Interviewer: Which surface of the bacterial large ribosomal subunit protein bL21 does this antibody Fv cover?

Here is the target: MYAIVKTGGKQFKVAPGDQIAVEKLFEQPGETVLLTEVVLISDETGTKVGTPFVAGASVKAKVVEHGKARKIVVFKYKSKKNYHKKQGHRQPFTKLQIESIQE

And the starting design: VH: QVQLVQSGAEVKKPGSSVKVSCKASGYTSNDAFINWVRQAPGQGLEYLGIIDLLFKIPNYNEKFKGRVTITADKSTSTAYMELSSLRSEDTAVYYCARTNITSDPEIRSKIVWGQGTMVTVSS VL: DVVMTQSPLSLPVTLGQPASISCRSSQSLLSSDGNTYLYWFQQRPGQSPRRLIYQVSNRGSGVPDRFSGSGSGTDFTLKISRVEAEDVGVYYCMQSDLGRWTFGQGTKLEIK

This is the structural model for those sequences.
Amino acid sequence: MYAIVKTGGKQFKVAPGDQIAVEKLFEQPGETVLLTEVVLISDETGTKVGTPFVAGASVKAKVVEHGKARKIVVFKYKSKKNYHKKQGHRQPFTKLQIESIQE
Amino acid sequence: QVQLVQSGAEVKKPGSSVKVSCKASGYTSNDAFINWVRQAPGQGLEYLGIIDLLFKIPNYNEKFKGRVTITADKSTSTAYMELSSLRSEDTAVYYCARTNITSDPEIRSKIVWGQGTMVTVSS
Amino acid sequence: DVVMTQSPLSLPVTLGQPASISCRSSQSLLSSDGNTYLYWFQQRPGQSPRRLIYQVSNRGSGVPDRFSGSGSGTDFTLKISRVEAEDVGVYYCMQSDLGRWTFGQGTKLEIK
Repeated sequence: MYAIVKTGGKQFKVAPGDQIAVEKLFEQPGETVLLTEVVLISDETGTKVGTPFVAGASVKAKVVEHGKARKIVVFKYKSKKNYHKKQGHRQPFTKLQIESIQE
Repeated sequence: QVQLVQSGAEVKKPGSSVKVSCKASGYTSNDAFINWVRQAPGQGLEYLGIIDLLFKIPNYNEKFKGRVTITADKSTSTAYMELSSLRSEDTAVYYCARTNITSDPEIRSKIVWGQGTMVTVSS
Repeated sequence: DVVMTQSPLSLPVTLGQPASISCRSSQSLLSSDGNTYLYWFQQRPGQSPRRLIYQVSNRGSGVPDRFSGSGSGTDFTLKISRVEAEDVGVYYCMQSDLGRWTFGQGTKLEIK
């Protein structure tokens, strides 16, 4: 069983037990989030496709952590003095643990 | 600004298959569905199925009992509908229609139609 | 599937007179987000369907103001305040929120 959900302007294919990194959310680590923009749900009996979202469906997730995506700056000359990659924060994100897909 | 251009008319024999293409031009995104609808001469509109363009996962009207196959090719911005085991009752104009995957009620309500493809099934 | 039922199926109208088309759904079209995704399409002979009305009452871009939509729940109406010769065609209601798209049977508007 899996779902496709839209959050933060992006679509994600998710199943219970998965972890995904999404556009930063306000919920704190340990809190529960419901993702309600469910584009489709697929299981052994078939696929439900939304128009555009499956009515009444949600994906339950728990916030694992917040962070910023680190983009490694290319140091062409390796360890050039005053070139540090420790300031690589770029895109804020929230890591979610997918718990269940609810219809 | 998005336009859908469909393949040309086809004449087919009973028992054969037809594959209709639907090419998107202009500004496009992956946050969309392509829907397929047909219309027999002098009849109403009948829904065939849908495909999500990003993950290319289709869903079909069960009335067609596995005779319809919907696919998409991102590299050519083209969706396809194939109908197999053609019967005379399958003579119709086949339309594609693009819809947006968004929570914005106005934008999700926008529908872009292709021009239609006449498929004639005759012996 | 949600069944959409239109009446009348044939609508002869005198040029310049009002026209009214009814559409009824087998279940409420009120979505969980509080909106109703009910459309009206116009199909002129030999053409693709054209969106006239979305969300019950909103006119599409370029649609004349003589077209109006109303209704809620299961009962919806398309009105043309004064029919013009260019309005000849078939009119369809459609719902999009409850599973697959389902269409009314169509109403053929003719000038008598």

Designer: It covers largely hydrophobic strands around target I4, V39, L40 and V49, flanked by polar K6 and Q11 and a loop carrying T51, P52 and F53. Numbering is sequential along each chain. All structures and binding changes here are computed predictions, not measurements.

Interviewer: With the starting design as the reference, what does heavy-chain I57L do?

Designer: It brings a large predicted loss. This CDR-H2 isoleucine rests against target Y2 and L40, and with leucine the complex cannot be placed reliably. Both are equally large and hydrophobic, so the branching probably matters.

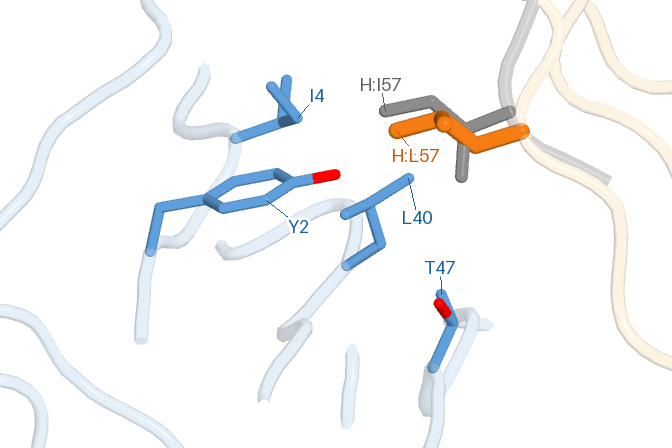
Heavy-chain I57L, with the old side chain gray, the new one orange, and target Y2, I4, L40 and T47 blue. Dashes in these pictures mark polar contacts in a single prediction; a bond that most other predictions lack is treated as absent in the text.

Interviewer: And heavy-chain F55L, in the same loop?

Designer: The modelled interface deteriorates sharply. Phenylalanine lies across target I4, Q11, F12 and K13, whereas the mutant has no dependable pose. Leucine may be too small to span that patch.

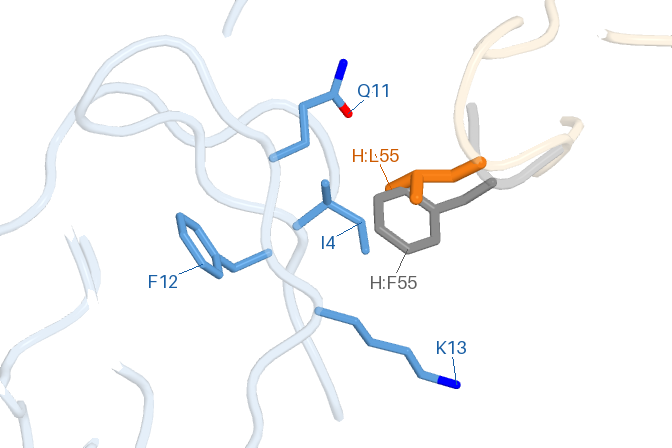
Heavy-chain F55L beside target I4, Q11, F12 and K13.

Interviewer: What about heavy-chain F55I?

Designer: It too is expected to be a much weaker binder, with its placement uncertain. Neither aliphatic replacement stands in for phenylalanine, suggesting that this patch prefers a broad, flat ring.

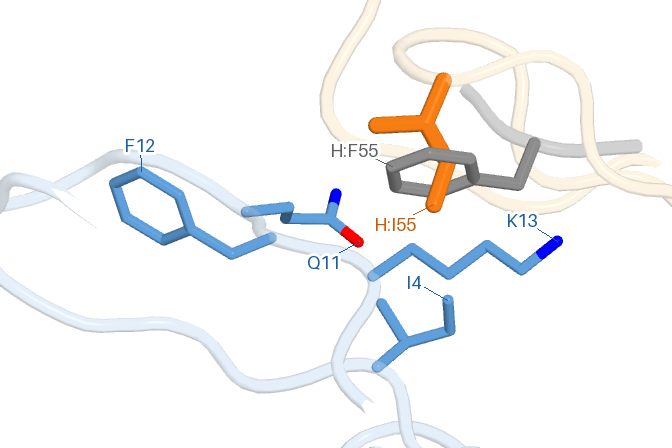
Heavy-chain F55I beside target I4, Q11, F12 and K13.

Interviewer: How does light-chain L98E fare?

Designer: It gives a predicted gain and becomes the reference. The CDR-L3 leucine has no consistent partner, while glutamate lies against target K48, plausibly helped by their opposite charges.

Other contacts shift too. Light-chain G99 gains a backbone hydrogen bond with target V49, light-chain D33 meets target A55, and heavy-chain I57 reaches target I4. Heavy-chain R108 and light-chain S96 lose hydrogen bonds to the target T51 backbone, and heavy-chain F33 leaves target G50.

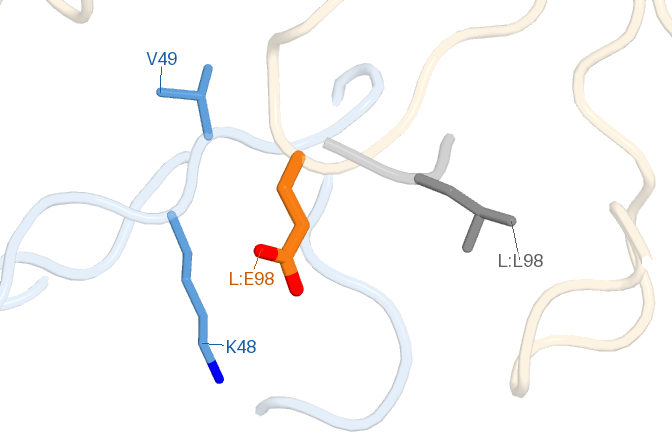
Light-chain L98E near target K48 and V49, with the old binder laid onto the new pose.

Interviewer: On that background, what does heavy-chain R108Y do?

Designer: It is expected to reduce affinity. The CDR-H3 arginine touches target P52, and tyrosine touches T51 as well. However, heavy-chain I101 loses target P52, and heavy-chain N59 loses its hydrogen bond to the target T47 backbone. Those costs may outweigh the added contact.

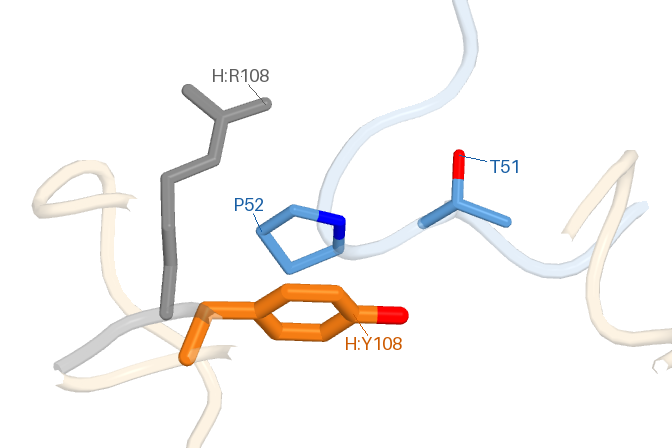
Heavy-chain R108Y with target T51 and P52.

Interviewer: And heavy-chain I101Y?

Designer: The predicted loss is large. This CDR-H3 isoleucine nestles against target V39, P52 and F53 while its backbone hydrogen-bonds to target K6. Tyrosine yields no trustworthy arrangement, perhaps because its ring is too bulky.

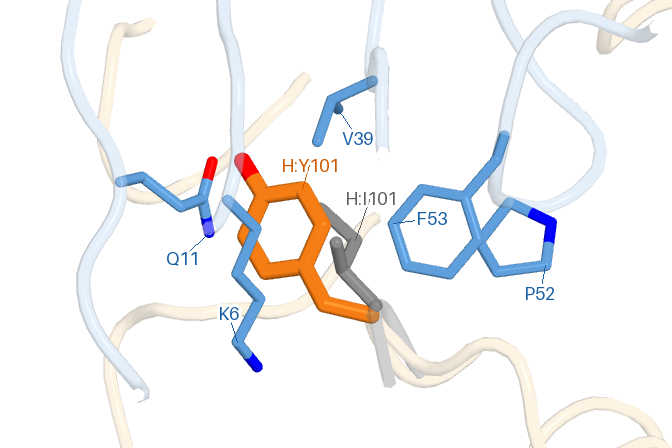
Heavy-chain I101Y laid onto the reference pose, near target K6, V39, P52 and F53.

Interviewer: What happens with heavy-chain N30D?

Designer: Predicted affinity is essentially unchanged, so the reference stays. Either residue at this CDR-H1 position only grazes target Q11, which probably leaves the new charge little to act on.

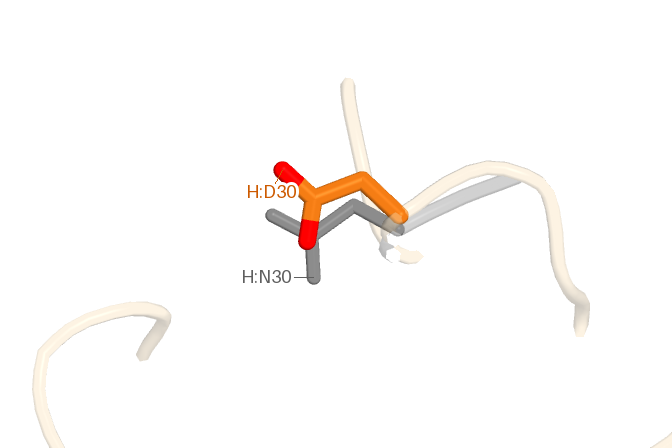
Heavy-chain N30D, with no target residue close enough to draw.

Interviewer: What about light-chain E98Y?

Designer: This mutant is expected to be a weaker binder. Tyrosine gives up target K48 and finds no lasting partner, although heavy-chain R108 and light-chain S96 regain their hydrogen bonds to target T51. As with leucine, the missing lysine contact seems to matter more.

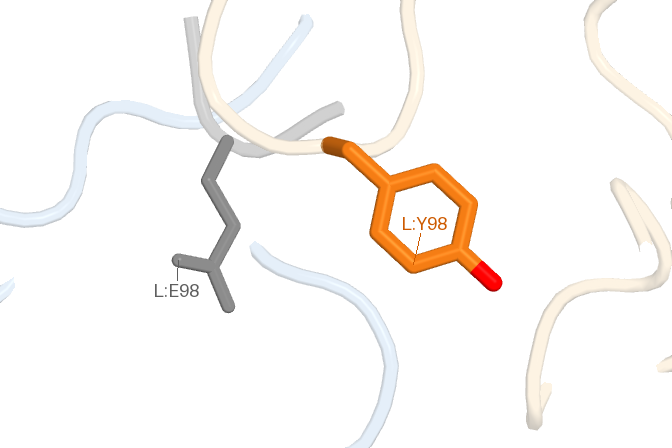
Light-chain E98Y, with the old binder laid onto the new pose and no target residue close enough to draw.

Interviewer: And light-chain S96E, also in CDR-L3?

Designer: The modelled interface deteriorates greatly. Serine skims target T51, glutamate presses against it, and heavy-chain R108 recovers its hydrogen bond there. These contacts do not explain the loss, though crowding a charge without a positive target partner could be costly.

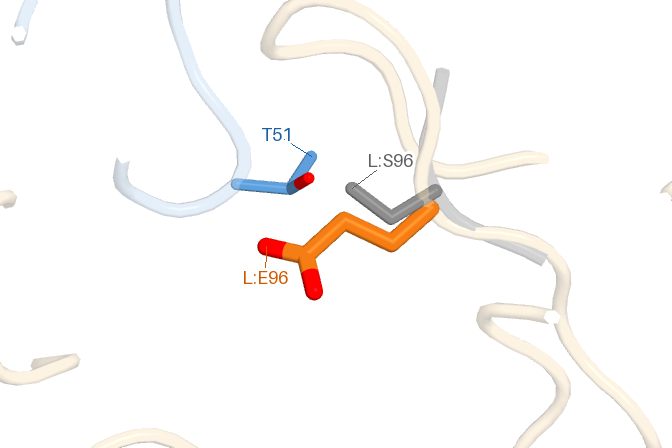
Light-chain S96E beside target T51.

Interviewer: How does heavy-chain I101F compare with the reference?

Designer: It is expected to reduce affinity severely. Isoleucine's fit against target V39, P52 and F53 gives way to an uncertain pose. Phenylalanine lacks tyrosine's hydroxyl, so the ring itself is the likely trouble for both.

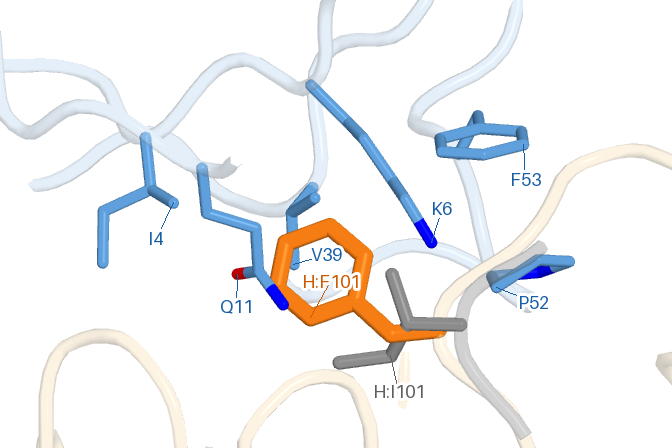
Heavy-chain I101F laid onto the reference pose, near target K6, V39, P52 and F53.

Interviewer: What does light-chain S32E do in CDR-L1?

Designer: It produces a large predicted loss. Serine brushes target A55 and G56, while glutamate settles against A55. Target T51 also gains contact with light-chain Y37 and a hydrogen bond from light-chain S96, so the contacts leave this result unexplained.

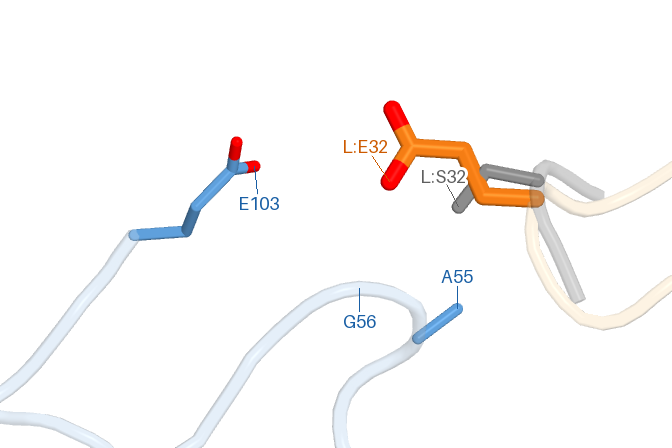
Light-chain S32E with target A55, G56 and E103.

Interviewer: And heavy-chain R108E?

Designer: A much weaker binder is expected. Glutamate keeps arginine's contact with target P52, and light-chain Y37 and S96 engage target T51, but heavy-chain I101 again loses P52. Both replacements suggest that arginine supports the fit of CDR-H3, and reversing its charge may add a penalty.

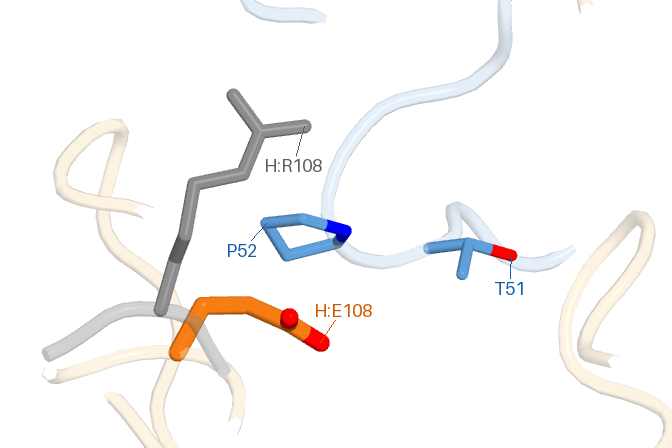
Heavy-chain R108E with target T51 and P52.

Interviewer: What about light-chain D33Y?

Designer: The modelled interface deteriorates. The CDR-L1 aspartate touches target A55, and tyrosine extends to G56 too. The contacts offer no clear cause, but they show that covering more surface need not help.

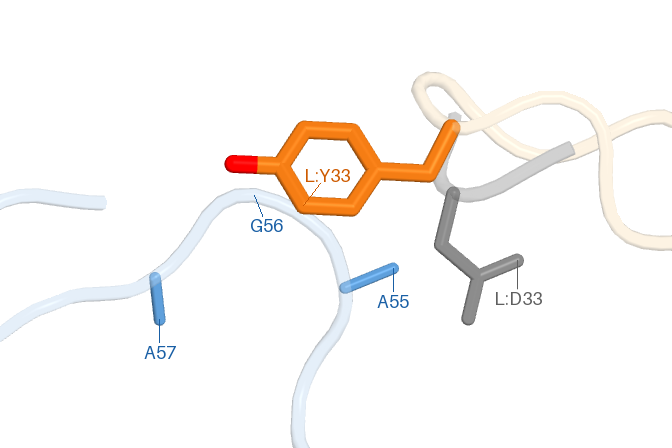
Light-chain D33Y near target A55, G56 and A57.

Interviewer: How does light-chain G99Y fare?

Designer: It is expected to reduce affinity greatly. This CDR-L3 glycine shares a backbone hydrogen bond with target V49, and the mutant has no reliable placement. Such a close approach probably leaves no room for a ring.

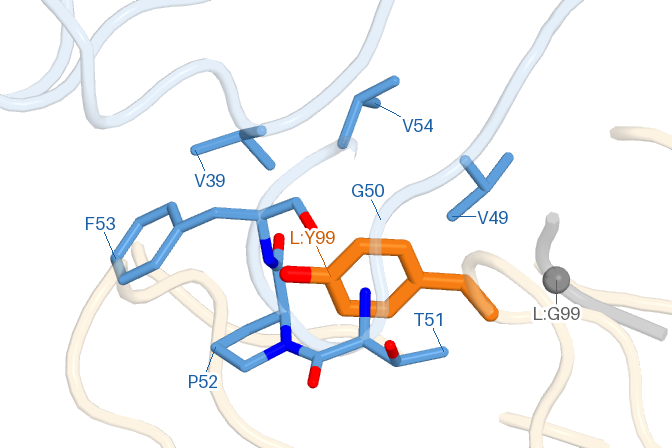
Light-chain G99Y laid onto the reference pose, near target V49, G50, T51 and P52.

Interviewer: And heavy-chain T102F?

Designer: That is a large predicted loss. The CDR-H3 threonine makes only glancing contact with target K6, P52 and F53, yet phenylalanine leaves the pose unresolved. It may crowd the interface or reshape the loop beside heavy-chain I101.

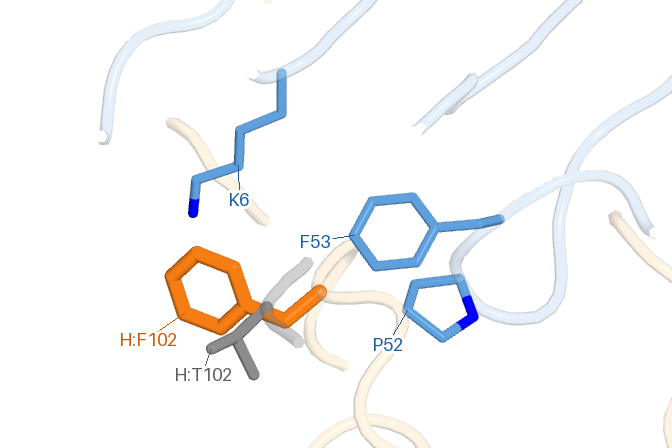
Heavy-chain T102F laid onto the reference pose, near target K6, P52 and F53.

Interviewer: What happens with heavy-chain D52L?

Designer: It is expected to enhance affinity, and this mutant becomes the reference. The CDR-H2 aspartate scarcely reaches target L40, whereas leucine fits against I4, V39 and L40. Replacing a charge with a nonpolar group beside that hydrophobic patch apparently outweighs losing the hydrogen bond between heavy-chain N59 and the target T47 backbone.

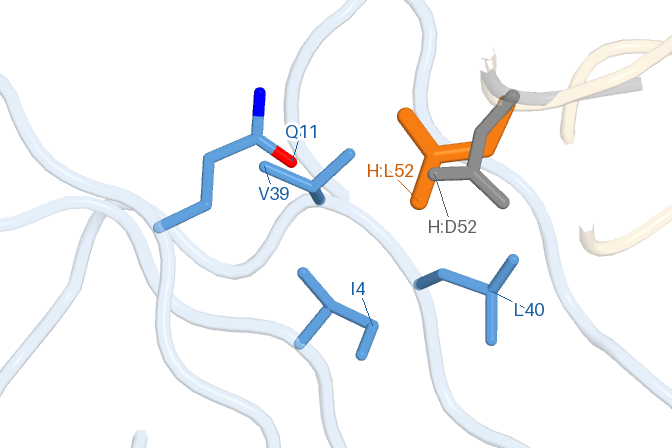
Heavy-chain D52L with target I4, Q11, V39 and L40.

Interviewer: From there, what does heavy-chain I101A do?

Designer: It gives a predicted loss. Alanine keeps the backbone hydrogen bond to target K6 but forfeits the contacts with V39, P52 and F53. It seems to underfill a space that the aromatic rings overfill.

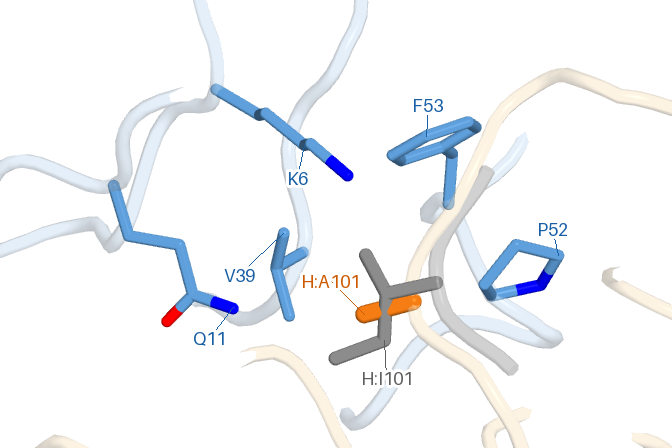
Heavy-chain I101A near target K6, V39, P52 and F53.

Interviewer: Which design comes out best overall?

Designer: The one carrying light-chain L98E + heavy-chain D52L. It is expected to be a much stronger binder than the start, and its interface is confidently modelled.

Its sequence is: VH: QVQLVQSGAEVKKPGSSVKVSCKASGYTSNDAFINWVRQAPGQGLEYLGIILLLFKIPNYNEKFKGRVTITADKSTSTAYMELSSLRSEDTAVYYCARTNITSDPEIRSKIVWGQGTMVTVSS VL: DVVMTQSPLSLPVTLGQPASISCRSSQSLLSSDGNTYLYWFQQRPGQSPRRLIYQVSNRGSGVPDRFSGSGSGTDFTLKISRVEAEDVGVYYCMQSDEGRWTFGQGTKLEIK

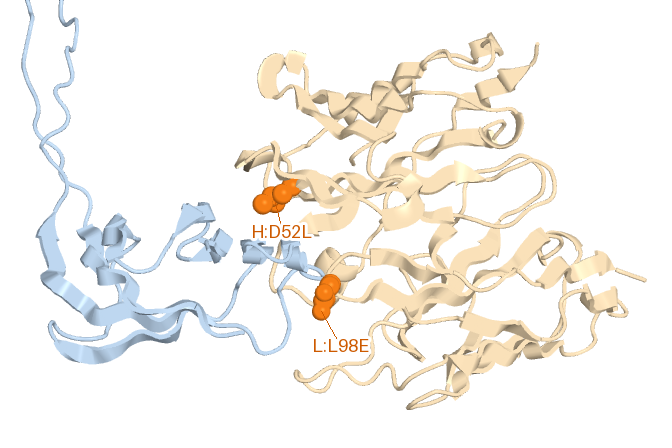
The whole final complex, with the target pale blue, the binder pale orange, and the side chains of light-chain L98E + heavy-chain D52L as orange spheres.

Interviewer: So what does this target want from a binder?

Designer: The predictions favor a closely fitted hydrophobic core from the heavy chain: leucine at 52 against target I4, V39 and L40, phenylalanine at 55, and isoleucines at 57 and 101. Heavy-chain R108 is preferred to either replacement. Heavy-chain F33 and I50 cover target V49, and heavy-chain D31 forms a salt bridge with target K6, though no mutant tests those positions.

On the light chain, they favor glutamate at 98 beside target K48 and glycine at 99, both with backbone hydrogen bonds to target V49.

They disfavor rings at heavy-chain 101 and 102 or light-chain 33, 98 and 99, glutamate at light-chain 32 or 96, and shrinking or rebranching the core side chains. Shape and chemical match appear to count for more than added contact.